Target, a DUF4177 domain-containing protein from Thermus: MPWEYKVYPLPRDLALPKRKDQTPEQAVSQTIERLLNEMAVGGWEYYRTETVNVSELPGCLGSLLGQKEVTRSFNFIVFRRPRSSS

Starting design, a 92-residue minibinder: QEEEEVYKFSKSQYKEIKRRLKSVLNLFDKFNYKEARLDAKIAAILYFGAGDDDDFDDYDDDDYDDDDYYYISAEAYDFLQSLLEQAKELIQ

Backbone model:
């Protein structure tokens, strides 16, 4: 069965409250719940969440000067649904 | 010194941002651009906390003080501008 996928980046400020009396935990949970329910309208189901780490190494001169490797984390949420006949 | 990753907007600026996003969603629906509409709605949820169309109505004014500012990350603002440009190109 072939699948099609959609991938969305999760913003770094996902926990930022959008309402005056919203806690950071509620900001995350309510946003994810709305996302899942909106995707379900089109038949998309949650598949998994991916974290991609990108390492930026210093150049040769930077290493000699004691600069360290920098790692950045990117979070993505992945949905899938069955493709219609093909 | 870098201070904030978010920007402050007045209530009227925030309402205009949401109105423009709703207009884009309506245009994508009118022209049957289903994938662009879905992507725009998901961005509205992720960056602005919008759950459905009722979250764009003015009756939500009672949830906020009139003197309070609305906070939107620079990332979210830039994405909205990109979305508006994309909508113009699709309608061309």

The site combines a target helix carrying Arg34, Leu35, Glu38 and Met39, a strand carrying Lys6 and Tyr8, and a loop running through Pro11, Arg12 and Lys20. The binder starts with its second helix across this surface and acidic residues near the loop. All structures and binding effects here are inferred by computation, not observed.

Each candidate mutates the running best, initially the starting design. Its mutations carry forward only if predicted binding improves.

## Candidate 1: Ile42Leu and Gly49Thr

Against the running best, this variant is predicted to bind far more weakly. In the binder's second helix, Ile42 nestles among target Tyr8, Leu35, Glu38 and Met39; just beyond, Gly49's backbone hydrogen-bonds to target Arg34. The variant has no reliable placement. Leucine's different branching or the loss of glycine's flexibility could be responsible.

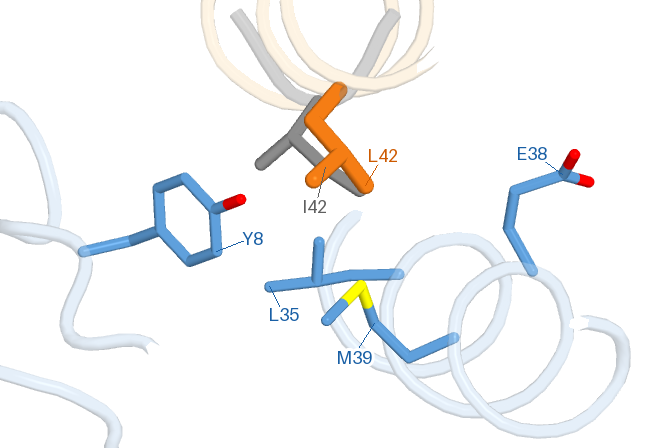
Ile42Leu beside target Tyr8, Leu35, Glu38 and Met39, with the old side chain gray, the new one orange and target residues blue. Throughout, dashed lines are the polar contacts of just the one model drawn; a bond that most other predictions lack is treated as absent in the text.

## Candidate 2: Asp63Glu and Tyr64Glu

These mutations leave predicted binding about as it was. Neither loop position holds a steady target contact, before or after. Binder Asp68 and Glu75 lose their salt bridges to target Lys20 and Arg12, suggesting that those links contribute little.

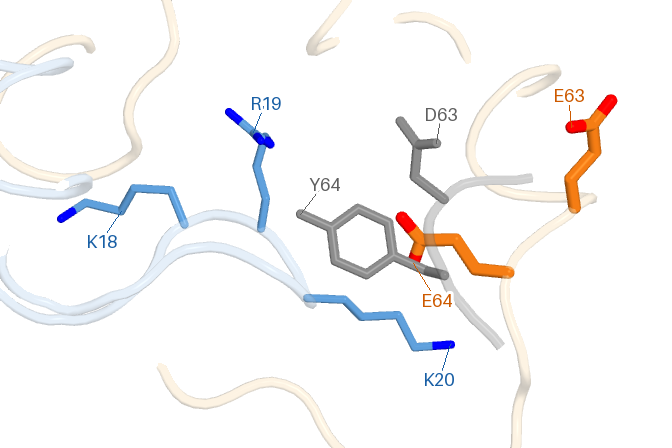
Asp63Glu and Tyr64Glu with target Lys18, Arg19 and Lys20.

## Candidate 3: Lys41Thr and Ile45Leu

This form is expected to perform far worse than the running best. On the second helix, Lys41 rests against target Glu38, and Ile45 against target Arg34, Leu35 and Glu38. The model cannot dock the variant with confidence. Threonine gives up reach and charge, while leucine reshapes a hydrophobic contact; either may matter.

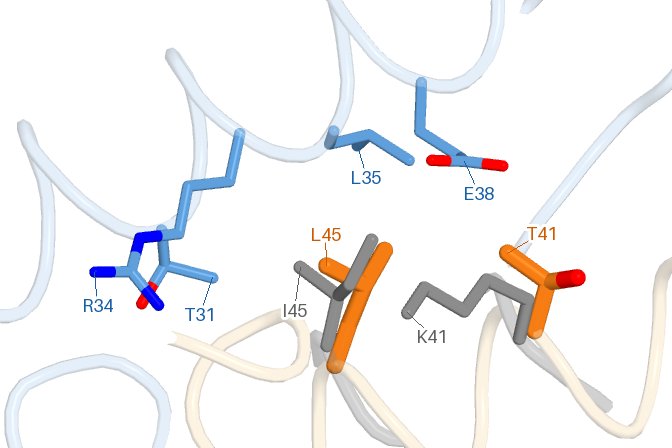
Lys41Thr and Ile45Leu laid onto the earlier pose, with target Thr31, Arg34, Leu35 and Glu38.

## Candidate 4: Asp39Glu and Phe48Gly

Predicted affinity decreases, and the binding arrangement becomes uncertain. Asp39, in the second helix, forms a salt bridge with target Lys6 and a hydrogen bond to target Tyr8, while Phe48 only grazes target Lys18. Glutamate may overreach those partners, or glycine may loosen the helix.

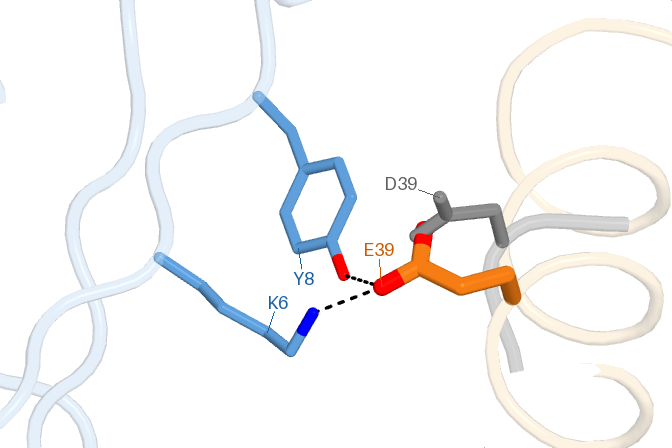
Asp39Glu with target Lys6 and Tyr8.

## Candidate 5: Leu46Tyr and Phe48Glu

This pair is predicted to reduce affinity greatly, leaving no dependable pose. Leu46 lies against target Pro11, where a larger, more polar tyrosine may fit poorly. Phe48 has little target contact to lose, but could support the binder's own fold.

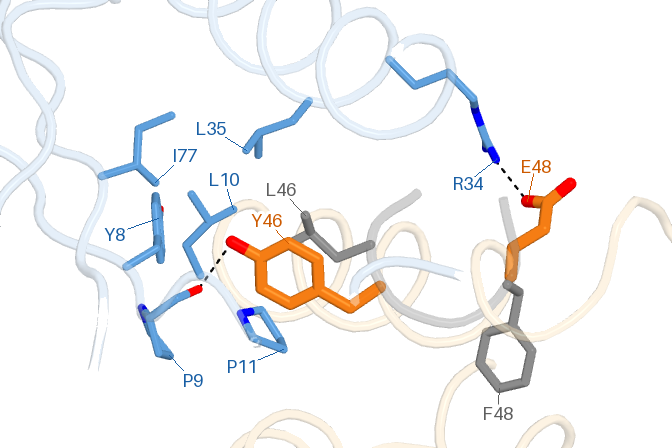
Leu46Tyr and Phe48Glu with target Tyr8, Pro9, Pro11 and Leu35.

## Candidate 6: Asp55Tyr and Ser73Arg

With these mutations, modelled affinity stays roughly where it was. Loop residue 55 loses its faint contact with target Arg34. Strand residue 73 trades a hydrogen bond to target Asp13 for contact with the like-charged target Arg12. The binder shifts, losing links including Gly49's hydrogen bond, while its Glu35 pairs with target Arg81 and its Leu46 reaches target Leu10. Gains and losses may cancel.

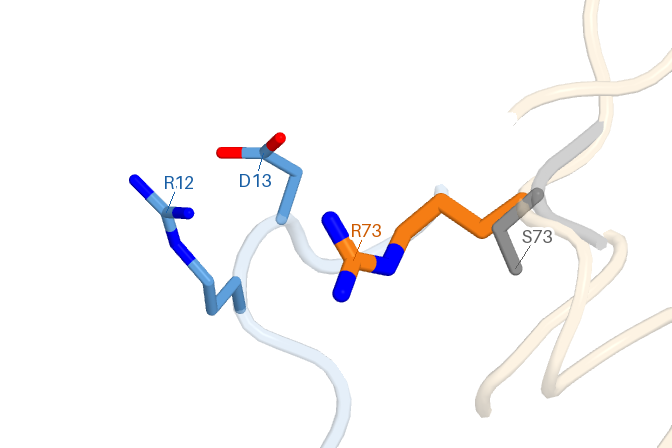
Ser73Arg with target Arg12 and Asp13, the old binder laid onto the new pose.

## Candidate 7: Gly51Lys

This variant and the running best are predicted to bind about equally. Gly51, in a loop, brushes target Arg34; lysine puts a positive charge near target Arg19. The pose shifts, breaking binder Asp68's salt bridge but pairing binder Glu35 with target Lys6 and the Ala50 backbone with target Arg34, perhaps offsetting the repulsion.

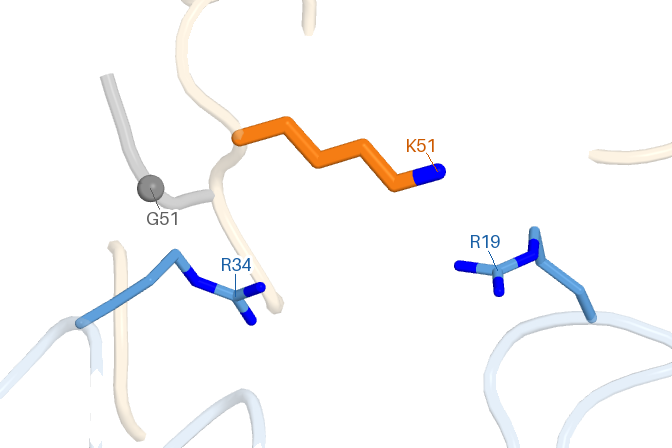
Gly51Lys with target Arg19 and Arg34.

## Candidate 8: Gln1Ser and Glu75Ser

These mutations boost predicted binding, and both carry forward. Position 1 has no steady contact either way. In the third helix, position 75 gives up its salt bridge to target Arg12 and now skims target Pro9 and Phe74.

The binder repositions: its Glu3 takes over target Arg12, and its Glu35 pairs with target Lys6 and Arg81, while the polar links from Gly49, Asp68 and Ser73 disappear. The gain may come from this rearrangement, and cannot be assigned to either serine.

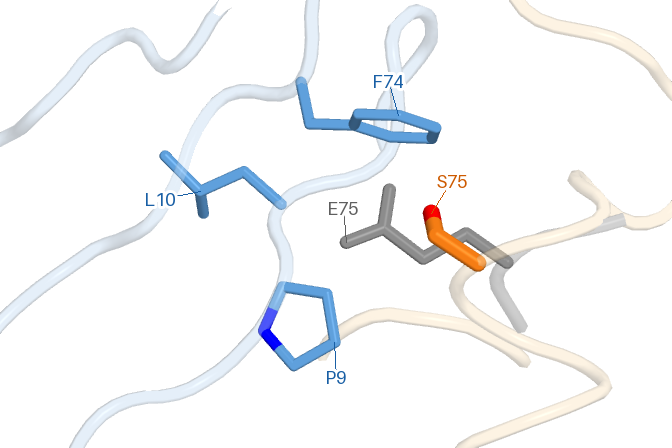
Glu75Ser with target Pro9, Leu10 and Phe74, the old binder laid onto the new pose.

## Candidate 9: Tyr47Glu and Asp57Leu

This form performs far worse than the running best in the prediction, and its placement is unresolved. Tyr47, on the second helix, covers target Pro11 and hydrogen-bonds to the target's Pro9 backbone. Glutamate offers neither a ring nor a hydroxyl donor. Leucine also removes a loop charge on the fringe of target Lys18, so the cause is ambiguous.

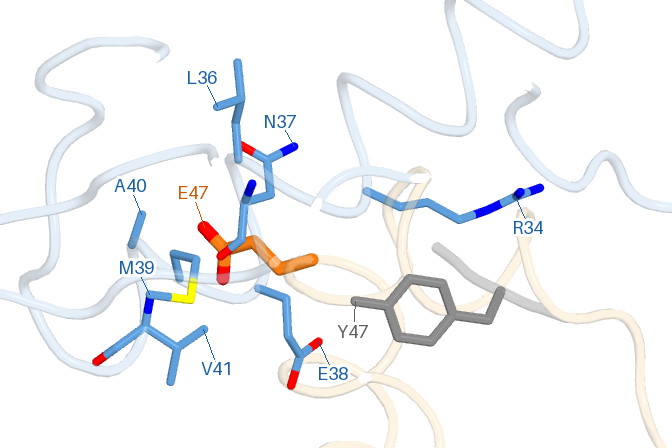
Tyr47Glu laid onto the earlier pose, with target Arg34, Glu38 and Met39.

## Candidate 10: Phe48Ser and Tyr70Phe

Computed affinity drops sharply, with no trustworthy docking. Helix residue Phe48 and strand residue Tyr70 only graze target Ala15 and Lys18, respectively, so the contacts do not explain it. Every Phe48 replacement so far accompanies a loss, hinting at a structural role, but none is tested alone.

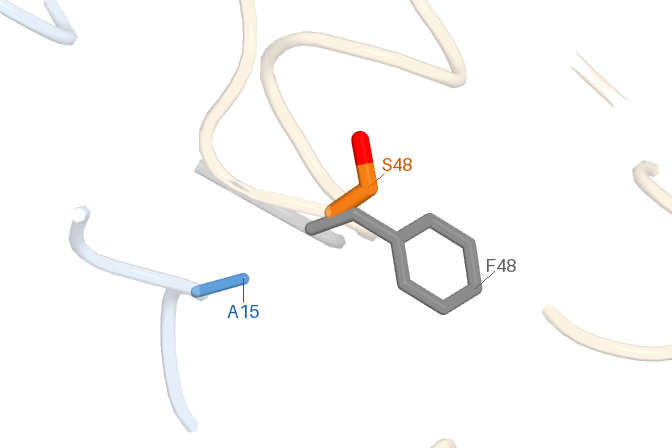
Phe48Ser with target Ala15.

## Candidate 11: Ile45Gln

Ile45Gln is predicted to reduce affinity severely, and no convincing pose remains. Ile45 lies against target Arg34 and Glu38, whose charged tips sit on hydrocarbon stems. This single mutation suggests that a compact hydrophobe suits them better than a polar amide; the loss in the Ile45Leu candidate hints that shape matters too.

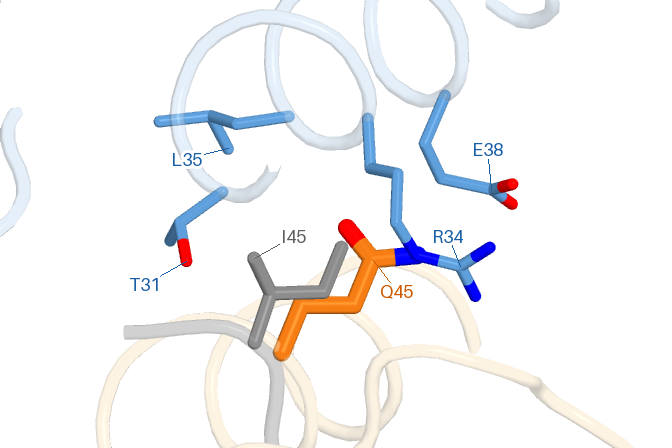
Ile45Gln with target Thr31, Arg34, Leu35 and Glu38.

## Candidate 12: Asp39Trp

With Asp39Trp, predicted affinity falls steeply and the binder's position is uncertain. Tryptophan cannot reproduce the salt bridge to target Lys6, and adds bulk where aspartate touches and hydrogen-bonds to target Tyr8. Taken with the Asp39Glu candidate, this suggests a need for both negative charge and short reach.

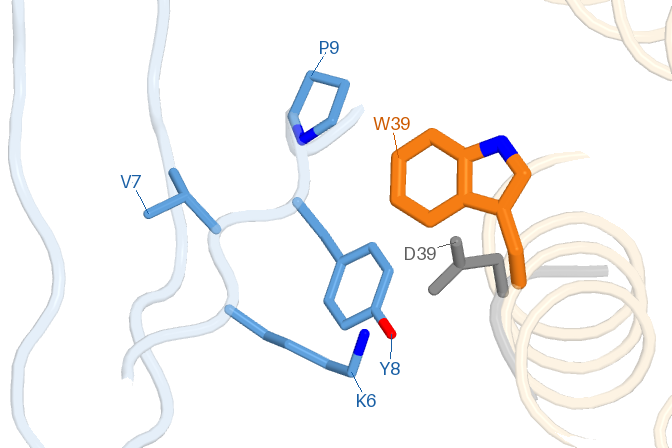
Asp39Trp with target Lys6, Val7, Tyr8 and Pro9.

## Candidate 13: Val6Glu and Asp55Glu

This variant is predicted to bind far tighter and becomes the running best. Neither original residue has a steady target contact. Now Glu6, in the first strand, forms a salt bridge with target Arg12, and loop residue Glu55 bridges target Arg19 and Arg34. Long acidic side chains plausibly reach these arginines where valine and aspartate do not, though their contributions cannot be separated.

Binder Ser1 also meets target Thr71, and Glu2 pairs backbones with target Ser73, while Ile45 loses touch with target Glu38.

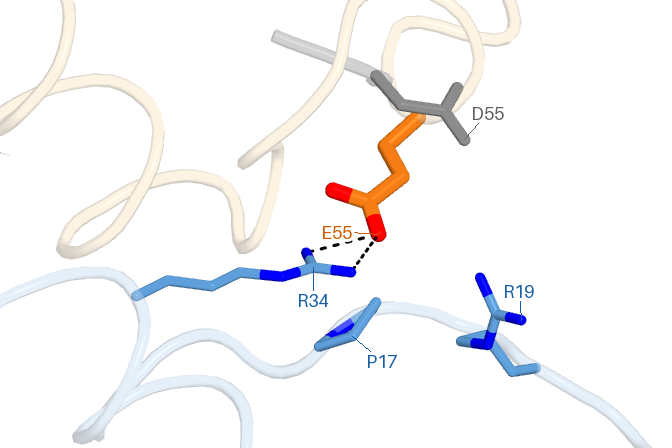
Asp55Glu with target Pro17, Arg19 and Arg34, the old binder laid onto the new pose.

## Candidate 14: Asp39Pro and Tyr47Trp

These mutations cut predicted binding drastically, leaving the docking in doubt. Proline removes the carboxylate serving target Lys6 and Tyr8, and may distort the helix. Tryptophan enlarges the ring beside target Pro11 and lacks tyrosine's hydroxyl for bonding to the target's Pro9 backbone. Either change could suffice.

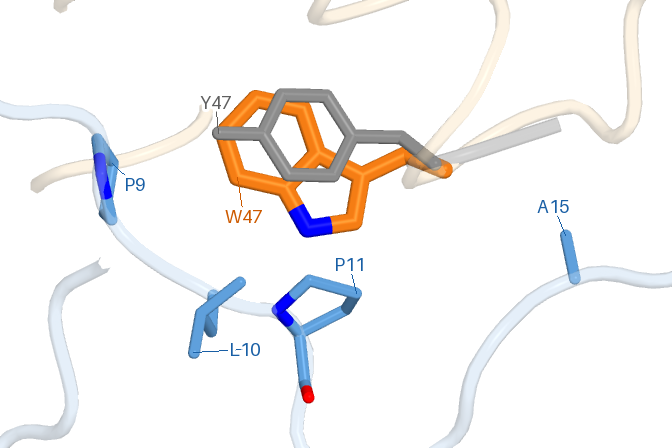
Tyr47Trp with target Pro9, Leu10, Pro11 and Ala15.

## Candidate 15: Leu38Arg and Ile45Trp

This form is expected to perform far worse than the running best. On the second helix, Arg38 gives up leucine's contact with target Lys6 but gains a salt bridge and hydrogen bond to target Glu38. Trp45 keeps target Arg34 and Leu35 and adds Glu38.

However, binder Glu2 loses its backbone pairing with target Thr71 and Ser73, and Leu46 leaves target Leu35. The larger side chains may gain local contacts at the expense of overall fit.

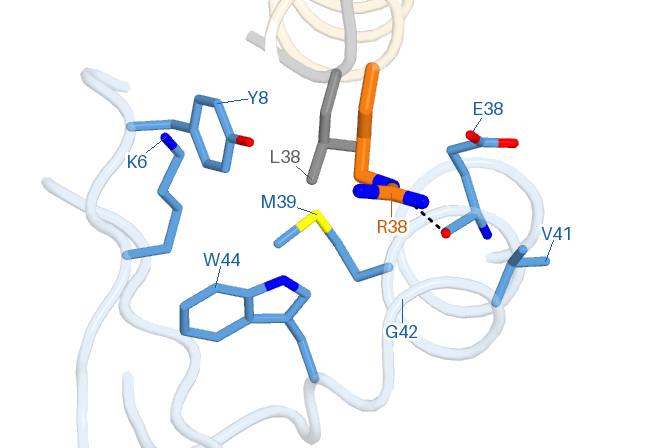
Leu38Arg with target Lys6, Glu38, Met39 and Trp44.

## Candidate 16: Glu5Pro

Predicted affinity increases, and Glu5Pro carries forward. In the N-terminal loop, glutamate scarcely reaches target Arg72, whereas proline sits against it. The ring may also stiffen a segment that pairs with the target's strand. Evidently, an acid is not always the preferred neighbour for arginine.

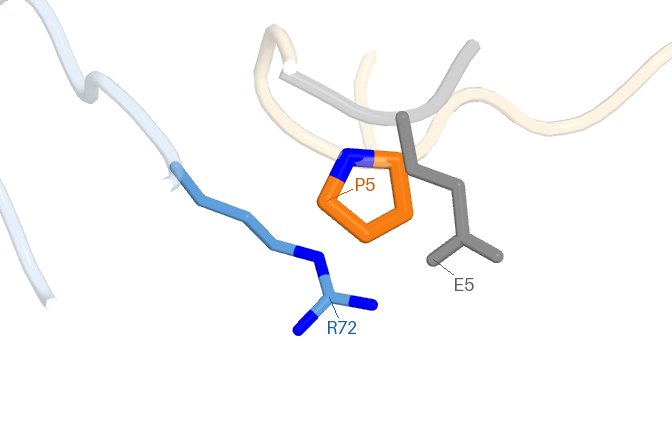
Glu5Pro with target Arg72.

## Candidate 17: Glu3Lys and Glu35His

This pair is predicted to reduce affinity greatly. At N-terminal position 3, a salt bridge to target Arg12 becomes a meeting of like charges. Helix position 35 stays marginal, brushing target Lys6 and now Arg81. Binder Ser1 and Tyr47 lose packing against target Thr71 and Pro9. Charge reversal is the likelier cause, though not isolated.

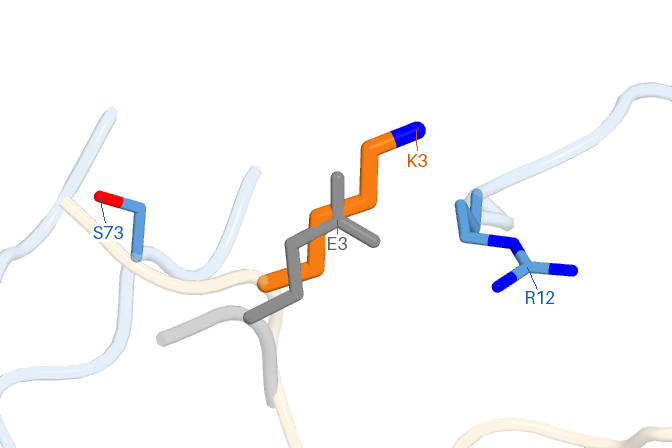
Glu3Lys with target Arg12 and Ser73.

## Candidate 18: Glu4Leu and Ile42Tyr

With these mutations, modelled affinity falls sharply. Glu4 touches target Phe74 and hydrogen-bonds through its backbone to target Arg12 and Ser73; leucine instead lies against target Arg72. Tyr42 keeps target Tyr8 and Leu35, but exchanges Glu38 and Met39 for Ile77 and a bond to the Pro9 backbone. Binder Ser1 and Glu2 lose their target contacts too. Either mutation could be unseating the N-terminus.

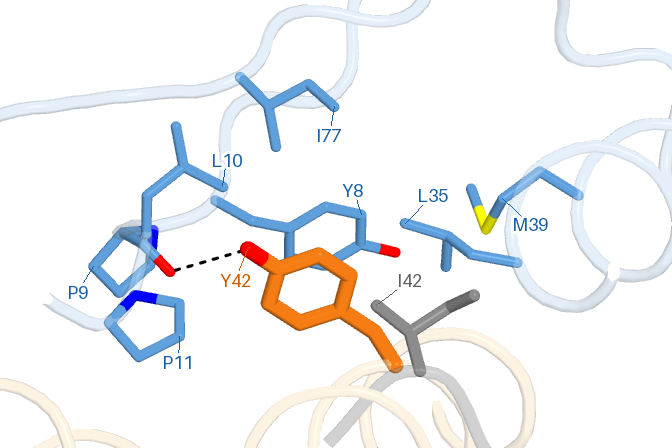
Ile42Tyr with target Tyr8, Pro9, Leu35, Met39 and Ile77.

## The resulting design

Candidate 16 is the overall best, combining Gln1Ser, Glu5Pro, Val6Glu, Asp55Glu and Glu75Ser. It is predicted to bind far better than the starting design, with a confidently modelled interface.

Final sequence: SEEEPEYKFSKSQYKEIKRRLKSVLNLFDKFNYKEARLDAKIAAILYFGAGDDDEFDDYDDDDYDDDDYYYISASAYDFLQSLLEQAKELIQ

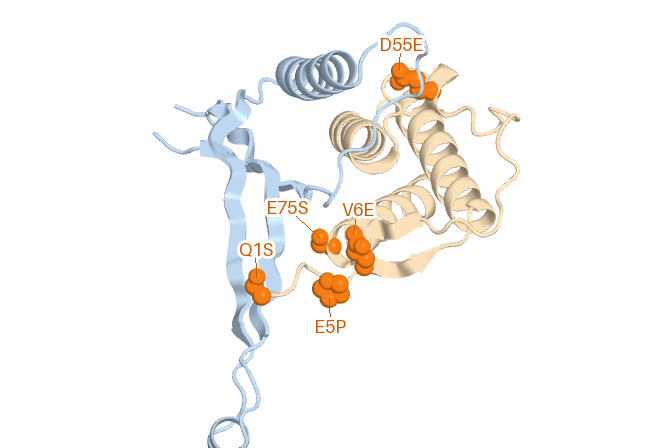
The final complex, with the target pale blue, the binder pale orange and side chains that differ from the start as orange spheres.

## What this target wants

The predictions favor a closely fitted binder helix: aliphatic Leu38, Ile42, Ile45 and Leu46 over the target's Tyr8, Pro11, Leu35 and Met39 surface, a short acid at 39 for target Lys6 and Tyr8, and tyrosine at 47 for target Pro9 and Pro11. Single mutations support Asp39 and Ile45 directly; evidence for the others comes from pairs.

Around that helix, they favor acids facing the target's basic residues: binder Glu3 and Glu6 for Arg12, Asp52 and Glu55 for Arg19 and Arg34, and Asp60 for Lys18. They also favor an N-terminus that pairs backbones with target Thr71 and Ser73, with proline at 5 against target Arg72. Binder Ser75 and Phe79 add packing around target Pro9 and Tyr8.

The predictions argue against enlarging or reshaping the helix's contact residues, making position 45 polar, reversing the charge at 3, or assuming Phe48 is dispensable because it makes so little target contact.